Q: The target is a HigA family addiction module antitoxin from Alphaproteobacteria.

Target sequence: MTKRKPALVSEILIEEFMKPMELTQAALAAAMGVQRKHVNELCNDHRNVTAATALILSRVFGTSPDFWLNVQRRSELWEAMHDPKEQAASSAQNR

Starting minibinder: MKMSSQSDLLEELERLVEEGLKISKAAGYDKNNPEAKEAGRQILRFVRDNVDLLSPAQRELTSNLLAQDDGDVIPLFALFTAYFLAKLIRAEQ

Folding the sequences together gives this model.
């Protein structure tokens, strides 16, 4: 596809990090020092990445801390730009 | 061990990642497992020895790994740094 929405945090976490290294959610939770529920919520898009979570992920994966926040921000902006309700609200504000 | 080219560096880096992953999986991803820590140290030393072959973007990616003490290497951190370094080298070839 030549034009795509940016990947979600969950998609990056699963496809670029967990799958290549065959990490289970349990193994990742242990490496992060968090409950398995925390990891499950990240993998299912039921939890936002906070600064604290981004720092933990960066220490496990060797990314910069802002990498994870940027993934989230790009996805959130794309959703806002392509949501008809958000587009309508944004156009009214610009008037 | 110093390499003479990025192609040789890439080949060895990918071997170290594959080997380190096997060791970490066998250890249940226990960051304190001695064999996993040694695999991580091997990656750290290899990257350190070859930093002069890396582009600026490639070096930036390794900076946090190179800041770790040999005795305190986090095995998954080293594995992921090496993995993404290899991908970046391939992307820049």
């Amino acid at each position: 596809m030549t034009k795509r929405k940016p990947a979600l945090v969950s998609e990056i976490l699963i496809e670029e990090f967990m799958k290549p290294m065959e990490l289970t959610q349990a193994a990742l939770a242990a490496a992060m020092g968090v409950q398995r529920k925390h990891v499950n919520e990240l993998c299912n898009d039921h939890r936002n990445v906070t600064a604290a979570t981004a720092l933990i992920l960066s220490r496990v994966f060797g990314t910069s801390p802002d990498f994870w926040l940027n993934v989230q921000r790009r996805s959130e902006l794309w959703e806002a730009m392509h949501d008809p309700k958000e587009q309508a609200a944004s156009s009214a504000q610009n008037r | 061990m110093k390499m003479s080219s990025q192609s040789d560096l890439l080949e060895e880096l990918e071997r170290l990642v594959e080997e380190g992953l096997k060791i970490s999986k066998a250890a249940g991803y226990d960051k304190n497992n001695p064999e996993a820590k040694e695999a991580g140290r091997q990656i750290l030393r290899f990257v350190r020895d070859n930093v002069d072959l890396l582009s600026p973007a490639q070096r930036e990616l390794t900076s946090n790994l190179l800041a770790q003490d040999d005795g305190d290497v986090i095995p998954l951190f080293a594995l992921f740094t090496a993995y993404f370094l290899a991908k970046l080298i391939r992307a820049e070839q």

A: Every structure and every effect on binding here comes from a computer prediction of the interface, not from a measurement.

Q: What does Y29M+F84I do to the starting binder?

A: It is predicted to weaken binding. Binder Y29, in a loop, hydrogen-bonds to the backbone of target M21 and rests against L23 and A27, while binder F84, on helix 4, meets target F17. The variant cannot be placed reliably on the target, so its contacts are unknown, and neither edit can be singled out.

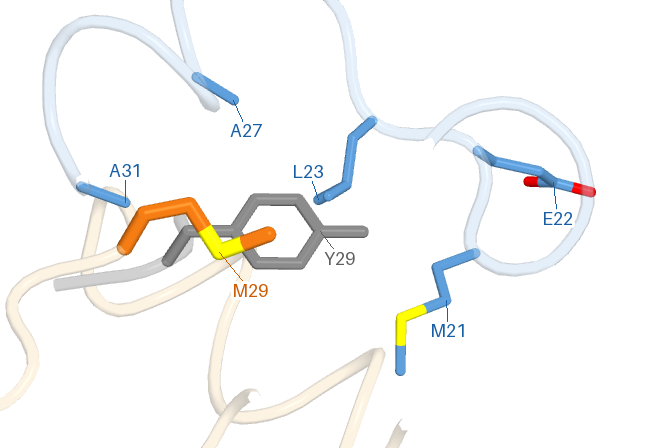
Y29M is shown with the old side chain in gray, the new one in orange, and target M21, E22, L23 and A27 in blue. Throughout, dashed lines are the polar contacts of just the one model drawn; the text follows the consensus of the predictions, so the two can differ.

Q: How about Y83I+F84V, both on helix 4?

A: Predicted affinity is lower than for the start. Binder Y83 covers target P20 and M21, next to where F84 touches target F17. Shorter, beta-branched residues may reach less far and suit the helix less well, but there is no trustworthy pose to check that against.

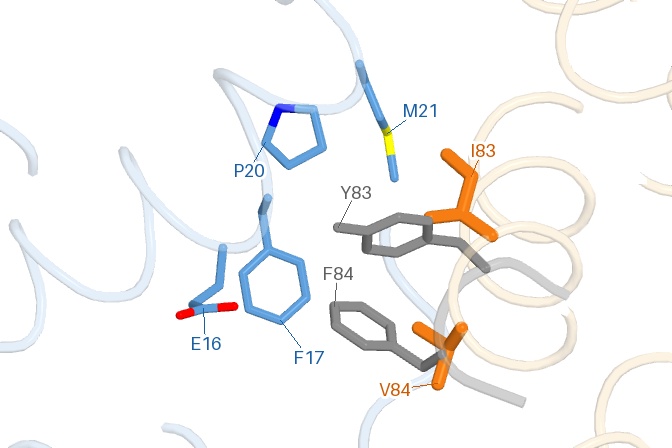
Y83I+F84V appears beside target E16, F17, P20 and M21.

Q: And L21H+Y29N?

A: This pair is also expected to weaken binding, so the start remains the incumbent, the best design so far. Binder L21, on helix 1, touches target M21, and Y29 lies against target L23 and A27. More polar replacements may suit that greasy patch poorly, though the variant's placement is too uncertain to tell.

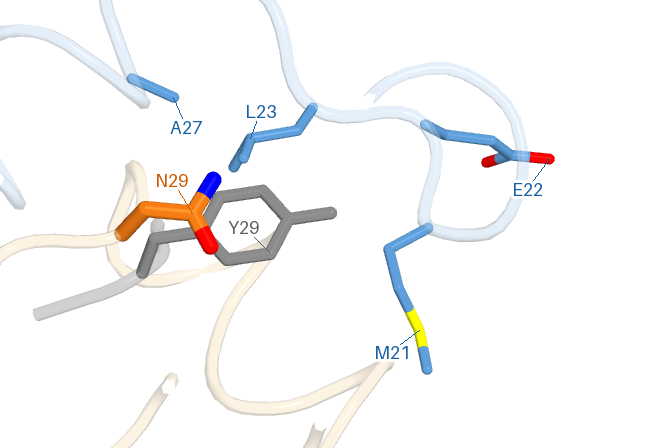
Y29N is drawn with target M21, E22, L23 and A27.

Q: What happens with F80M?

A: Predicted affinity is higher, and this variant becomes the incumbent. On helix 4, binder F80 sits among target F17, M21, L23 and F61. Methionine keeps all but L23, and binder L76 gains contact with target M21. A flexible, unbranched chain plausibly settles into this hydrophobic cluster more easily than a rigid ring.

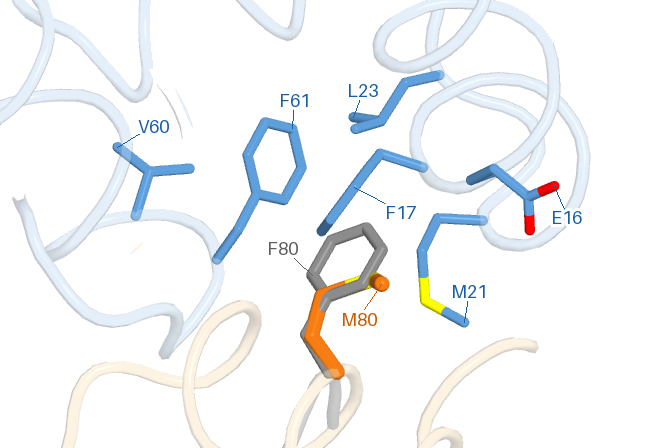
F80M is shown among target F17, M21, L23 and F61.

Q: With M80 in place, what comes of L21K+F77L?

A: The pair is predicted to strengthen binding, and both edits carry forward. Binder K21 still touches target M21, adding a hydrogen bond to the backbone of P20 and a salt bridge with E22. On helix 4, L77 retains target G62 but gives up F77's contact with target R59 and backbone hydrogen bond with V60. Among other shifts, binder N64 gains a hydrogen bond to the backbone of target G62. Lysine's greasy stem and charged tip look well matched to their neighbors, but the credit belongs to the pair.

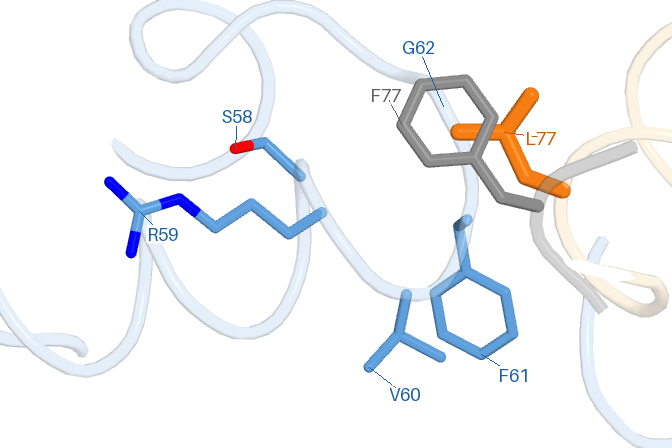
F77L appears alongside target R59, V60, F61 and G62.

Q: What about L77Y?

A: Predicted affinity is lower than the incumbent's. Tyrosine reaches target R59 and F61 as well as the G62 that leucine touches, yet binder N64 loses its hydrogen bond to that glycine's backbone. The ring may crowd this stretch, so touching more of the target need not help.

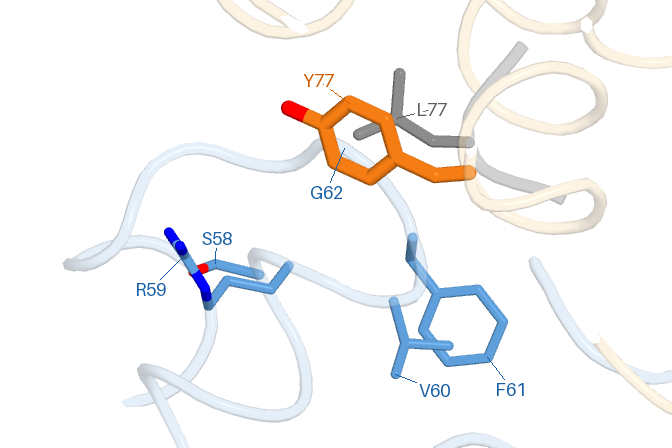
L77Y is pictured with target R59, F61 and G62.

Q: How does G71E+F84M fare?

A: Predicted binding is essentially unchanged, and the incumbent stays. Binder position 71, in a loop, has no lasting contact with the target as either residue. M84 keeps the contact with target F17 but lacks F84's with E16. In this pairing, a ring at 84 seems dispensable.

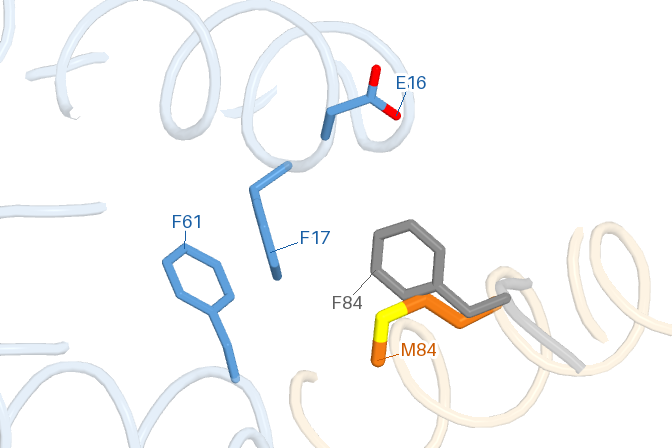
F84M is shown near target E16, F17 and F61.

Q: What is the effect of L79Y+M80I?

A: It is predicted to weaken binding sharply. In the incumbent's helix 4, L79 leans on target M21, and M80 nestles among target F17, M21 and F61. A bulky ring beside a beta-branched residue could spoil that fit, but no dependable pose emerges, and either edit could be responsible.

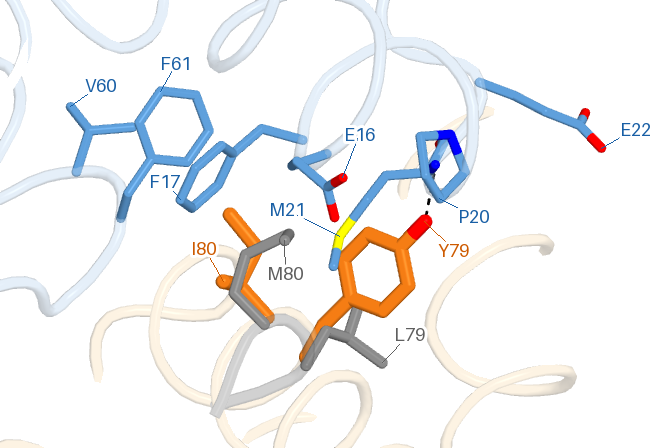
L79Y+M80I is drawn with target F17, P20, M21 and F61.

Q: And F84R?

A: Predicted affinity is higher, so R84 joins the incumbent. Arginine stays against target F17 and loses phenylalanine's contact with E16. A positive charge near that acidic residue might help, but R84 forms no salt bridge, and the contacts do not explain the gain.

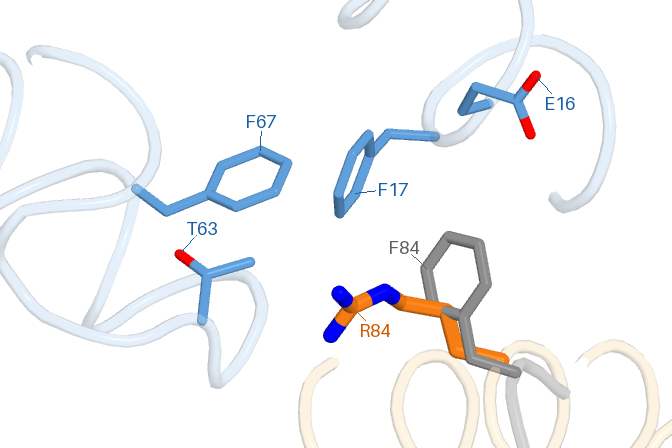
F84R appears with target E16, F17, T63 and F67.

Q: What does K25R do on helix 1?

A: It leaves predicted affinity about level and is not kept. Either side chain lies along target E22 and forms a salt bridge with it, although with arginine present, binder K21 loses its own bridge to E22. Both positive residues appear to serve here.

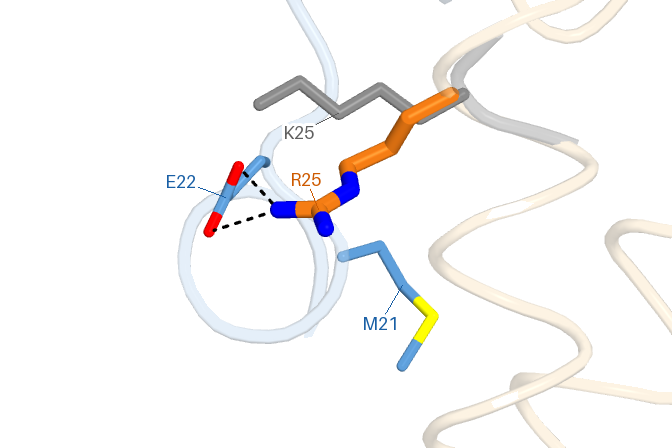
K25R is shown beside target M21 and E22.

Q: How does M80L compare?

A: Predicted affinity is far lower. In this comparison methionine touches target F17 and F61, whereas leucine touches F17 and M21. Binder Y29 and L76 pick up contacts, but N64 loses its hydrogen bond to target G62, and K87 its salt bridge with target E16. Branched leucine may fail to reach F61 and shift the surrounding interface, despite being just as greasy.

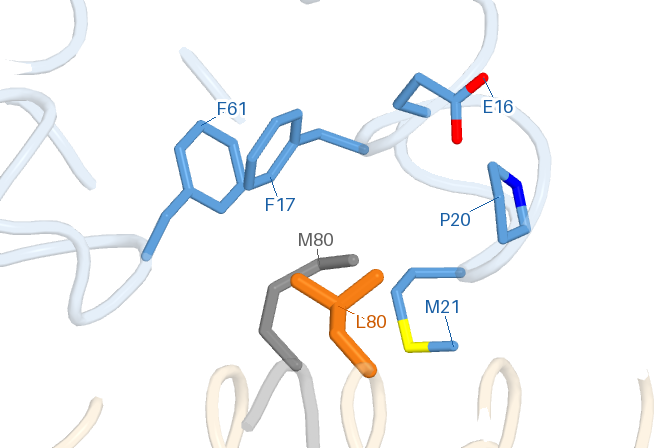
M80L is pictured among target E16, F17, M21 and F61.

Q: What about L76H?

A: That edit is predicted to weaken binding greatly. Binder L76, on helix 4, sits against target L23 and F61, while histidine touches only V60. Other contacts rearrange too, with binder Y29 no longer resting on target M21 and R84 bonding to the backbone of target G62 in place of N64. A polar ring is probably a poor match for this hydrophobic spot.

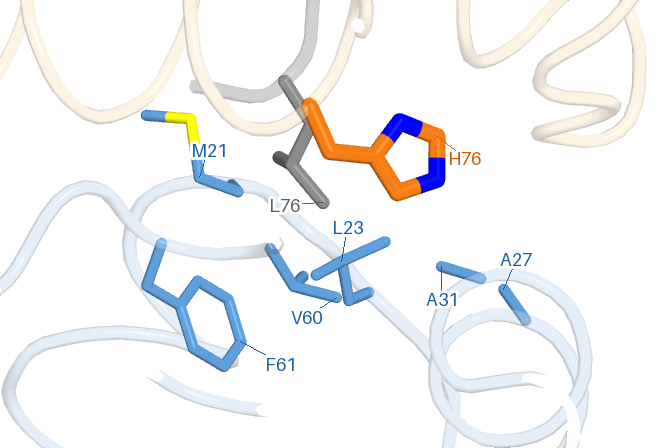
L76H is drawn with target M21, L23, V60 and F61.

Q: Where does N64E+L77A land?

A: It is predicted to strengthen binding and becomes the incumbent. On helix 3, binder N64 hydrogen-bonds to the backbone of target G62 and T63, whereas E64 lies against target T63 and S64. Binder A77 gives up leucine's contact with target G62 and restores the backbone-to-backbone hydrogen bond with V60. Alanine may ease the approach of the main chains, though F77 makes that bond too, and the two edits' contributions cannot be separated.

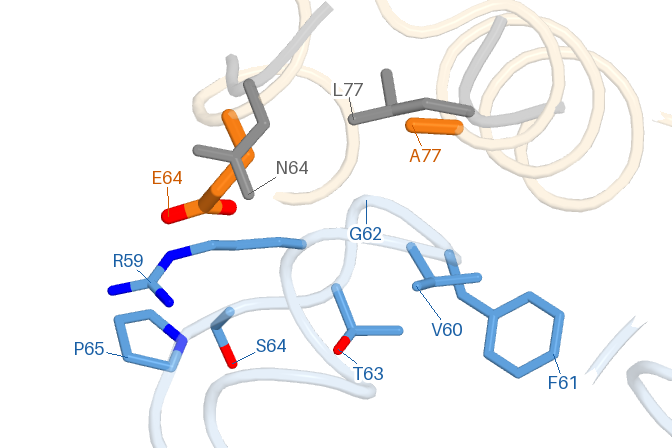
N64E+L77A appears with target V60, G62, T63 and S64.

Q: From there, what does A77M+M80W give?

A: Much lower predicted affinity. Binder M77 keeps the bond with target V60 and adds contacts with R59 and G62. W80 retains methionine's partners, adds target L23 and hydrogen-bonds to the backbone of F17. However, binder K21 loses its salt bridge with target E22, and L76 parts from target F61. The combined bulk may push these neighbors out of place.

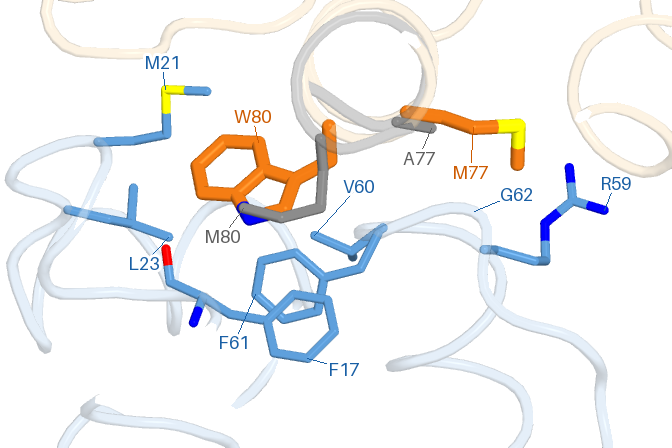
A77M+M80W is shown with target F17, M21, L23, R59, V60 and F61.

Q: And K87Y, on helix 4?

A: Predicted binding hardly moves, so K87 stays. Lysine's salt bridge with target E16 disappears, and tyrosine finds no consistent partner. That suggests the bridge contributes little, as is common for charge pairs exposed to water.

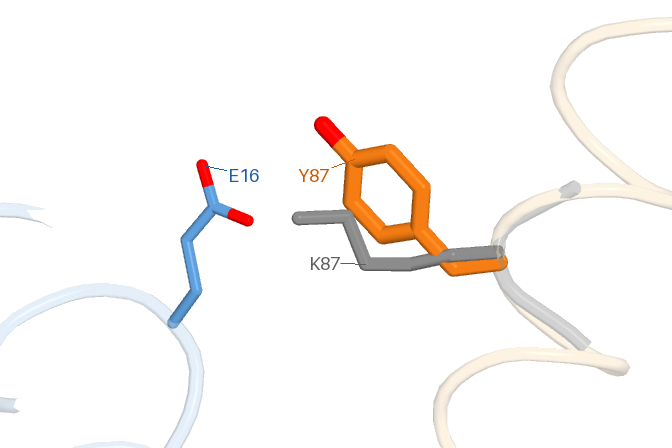
K87Y is pictured beside target E16.

Q: What follows from M80R+Y83W?

A: The variant is predicted to weaken binding severely. Binder W83 covers target P20 and M21 just as tyrosine does. R80 keeps target F17 but leaves M21 and F61 for E16, making a salt bridge and a hydrogen bond to its backbone. Binder Y29 also loses its hold on target M21. The new polar bonds probably cannot repay the lost hydrophobic fit, though W83 may share the blame.

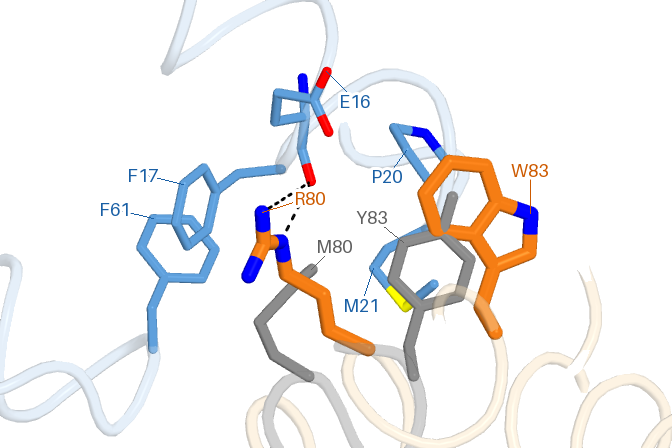
M80R+Y83W is drawn with target E16, F17, P20, M21 and F61.

Q: How does Y29F+L53Y turn out?

A: Predicted affinity is about the same, and neither edit is adopted. Binder F29 lacks tyrosine's hydrogen bond to the backbone of target M21, but still touches M21 and L23 and adds E22 and A27. Binder position 53, on helix 2, makes no steady contact either way. The ring at 29 may matter more than its hydroxyl.

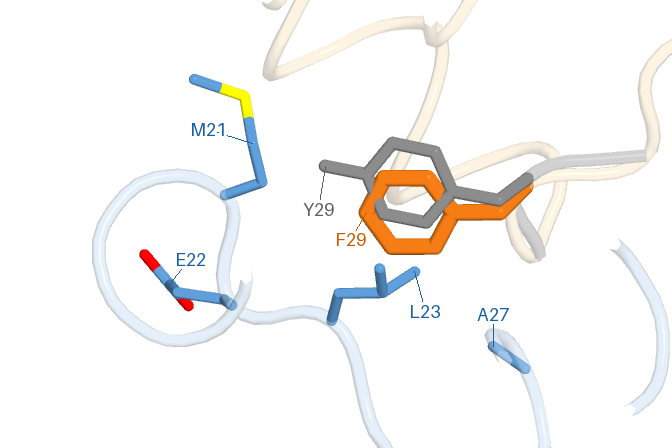
Y29F appears beside target M21, E22, L23 and A27.

Q: Which design comes out best overall?

A: The one carrying L21K+N64E+F77A+F80M+F84R relative to the start. Its predicted affinity is far higher than the starting binder's, and its interface is modelled with confidence.

Final sequence: MKMSSQSDLLEELERLVEEGKKISKAAGYDKNNPEAKEAGRQILRFVRDNVDLLSPAQRELTSELLAQDDGDVIPLAALMTAYRLAKLIRAEQ

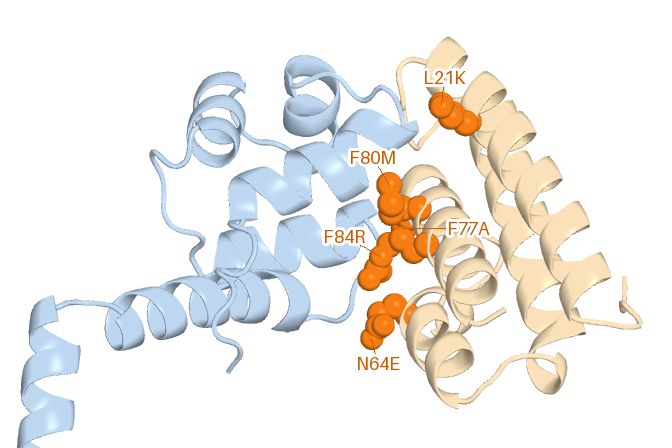
The whole final complex shows the target in pale blue and the binder in pale orange, with side chains that differ from the start as orange spheres.

Q: What does this target want from a binder?

A: The predictions favor a close hydrophobic fit between binder helix 4 and target F17, M21, L23 and F61. The clearest preferences, each supported by single edits, are for flexible methionine at binder position 80 and for leucine over histidine at 76. Binder L79, Y83 and an aromatic ring at 29 surround target M21, though the evidence for them comes from paired edits.

Around that center, the favored binder has K21 and a positive residue at 25 facing target E22, and arginine at 84 against target F17. It also pairs a small A77, whose backbone bonds to target V60, with E64 beside target T63 and S64. The salt bridge from binder K87 appears optional.

The predictions argue against leucine at binder position 80, histidine at 76 and tyrosine at 77. They also disfavor the pairs that put isoleucine, tryptophan or arginine at 80, or that remove the ring at 29 or 83. Added contacts alone are a poor guide, since several variants gain them while their neighbors lose hold and predicted affinity falls.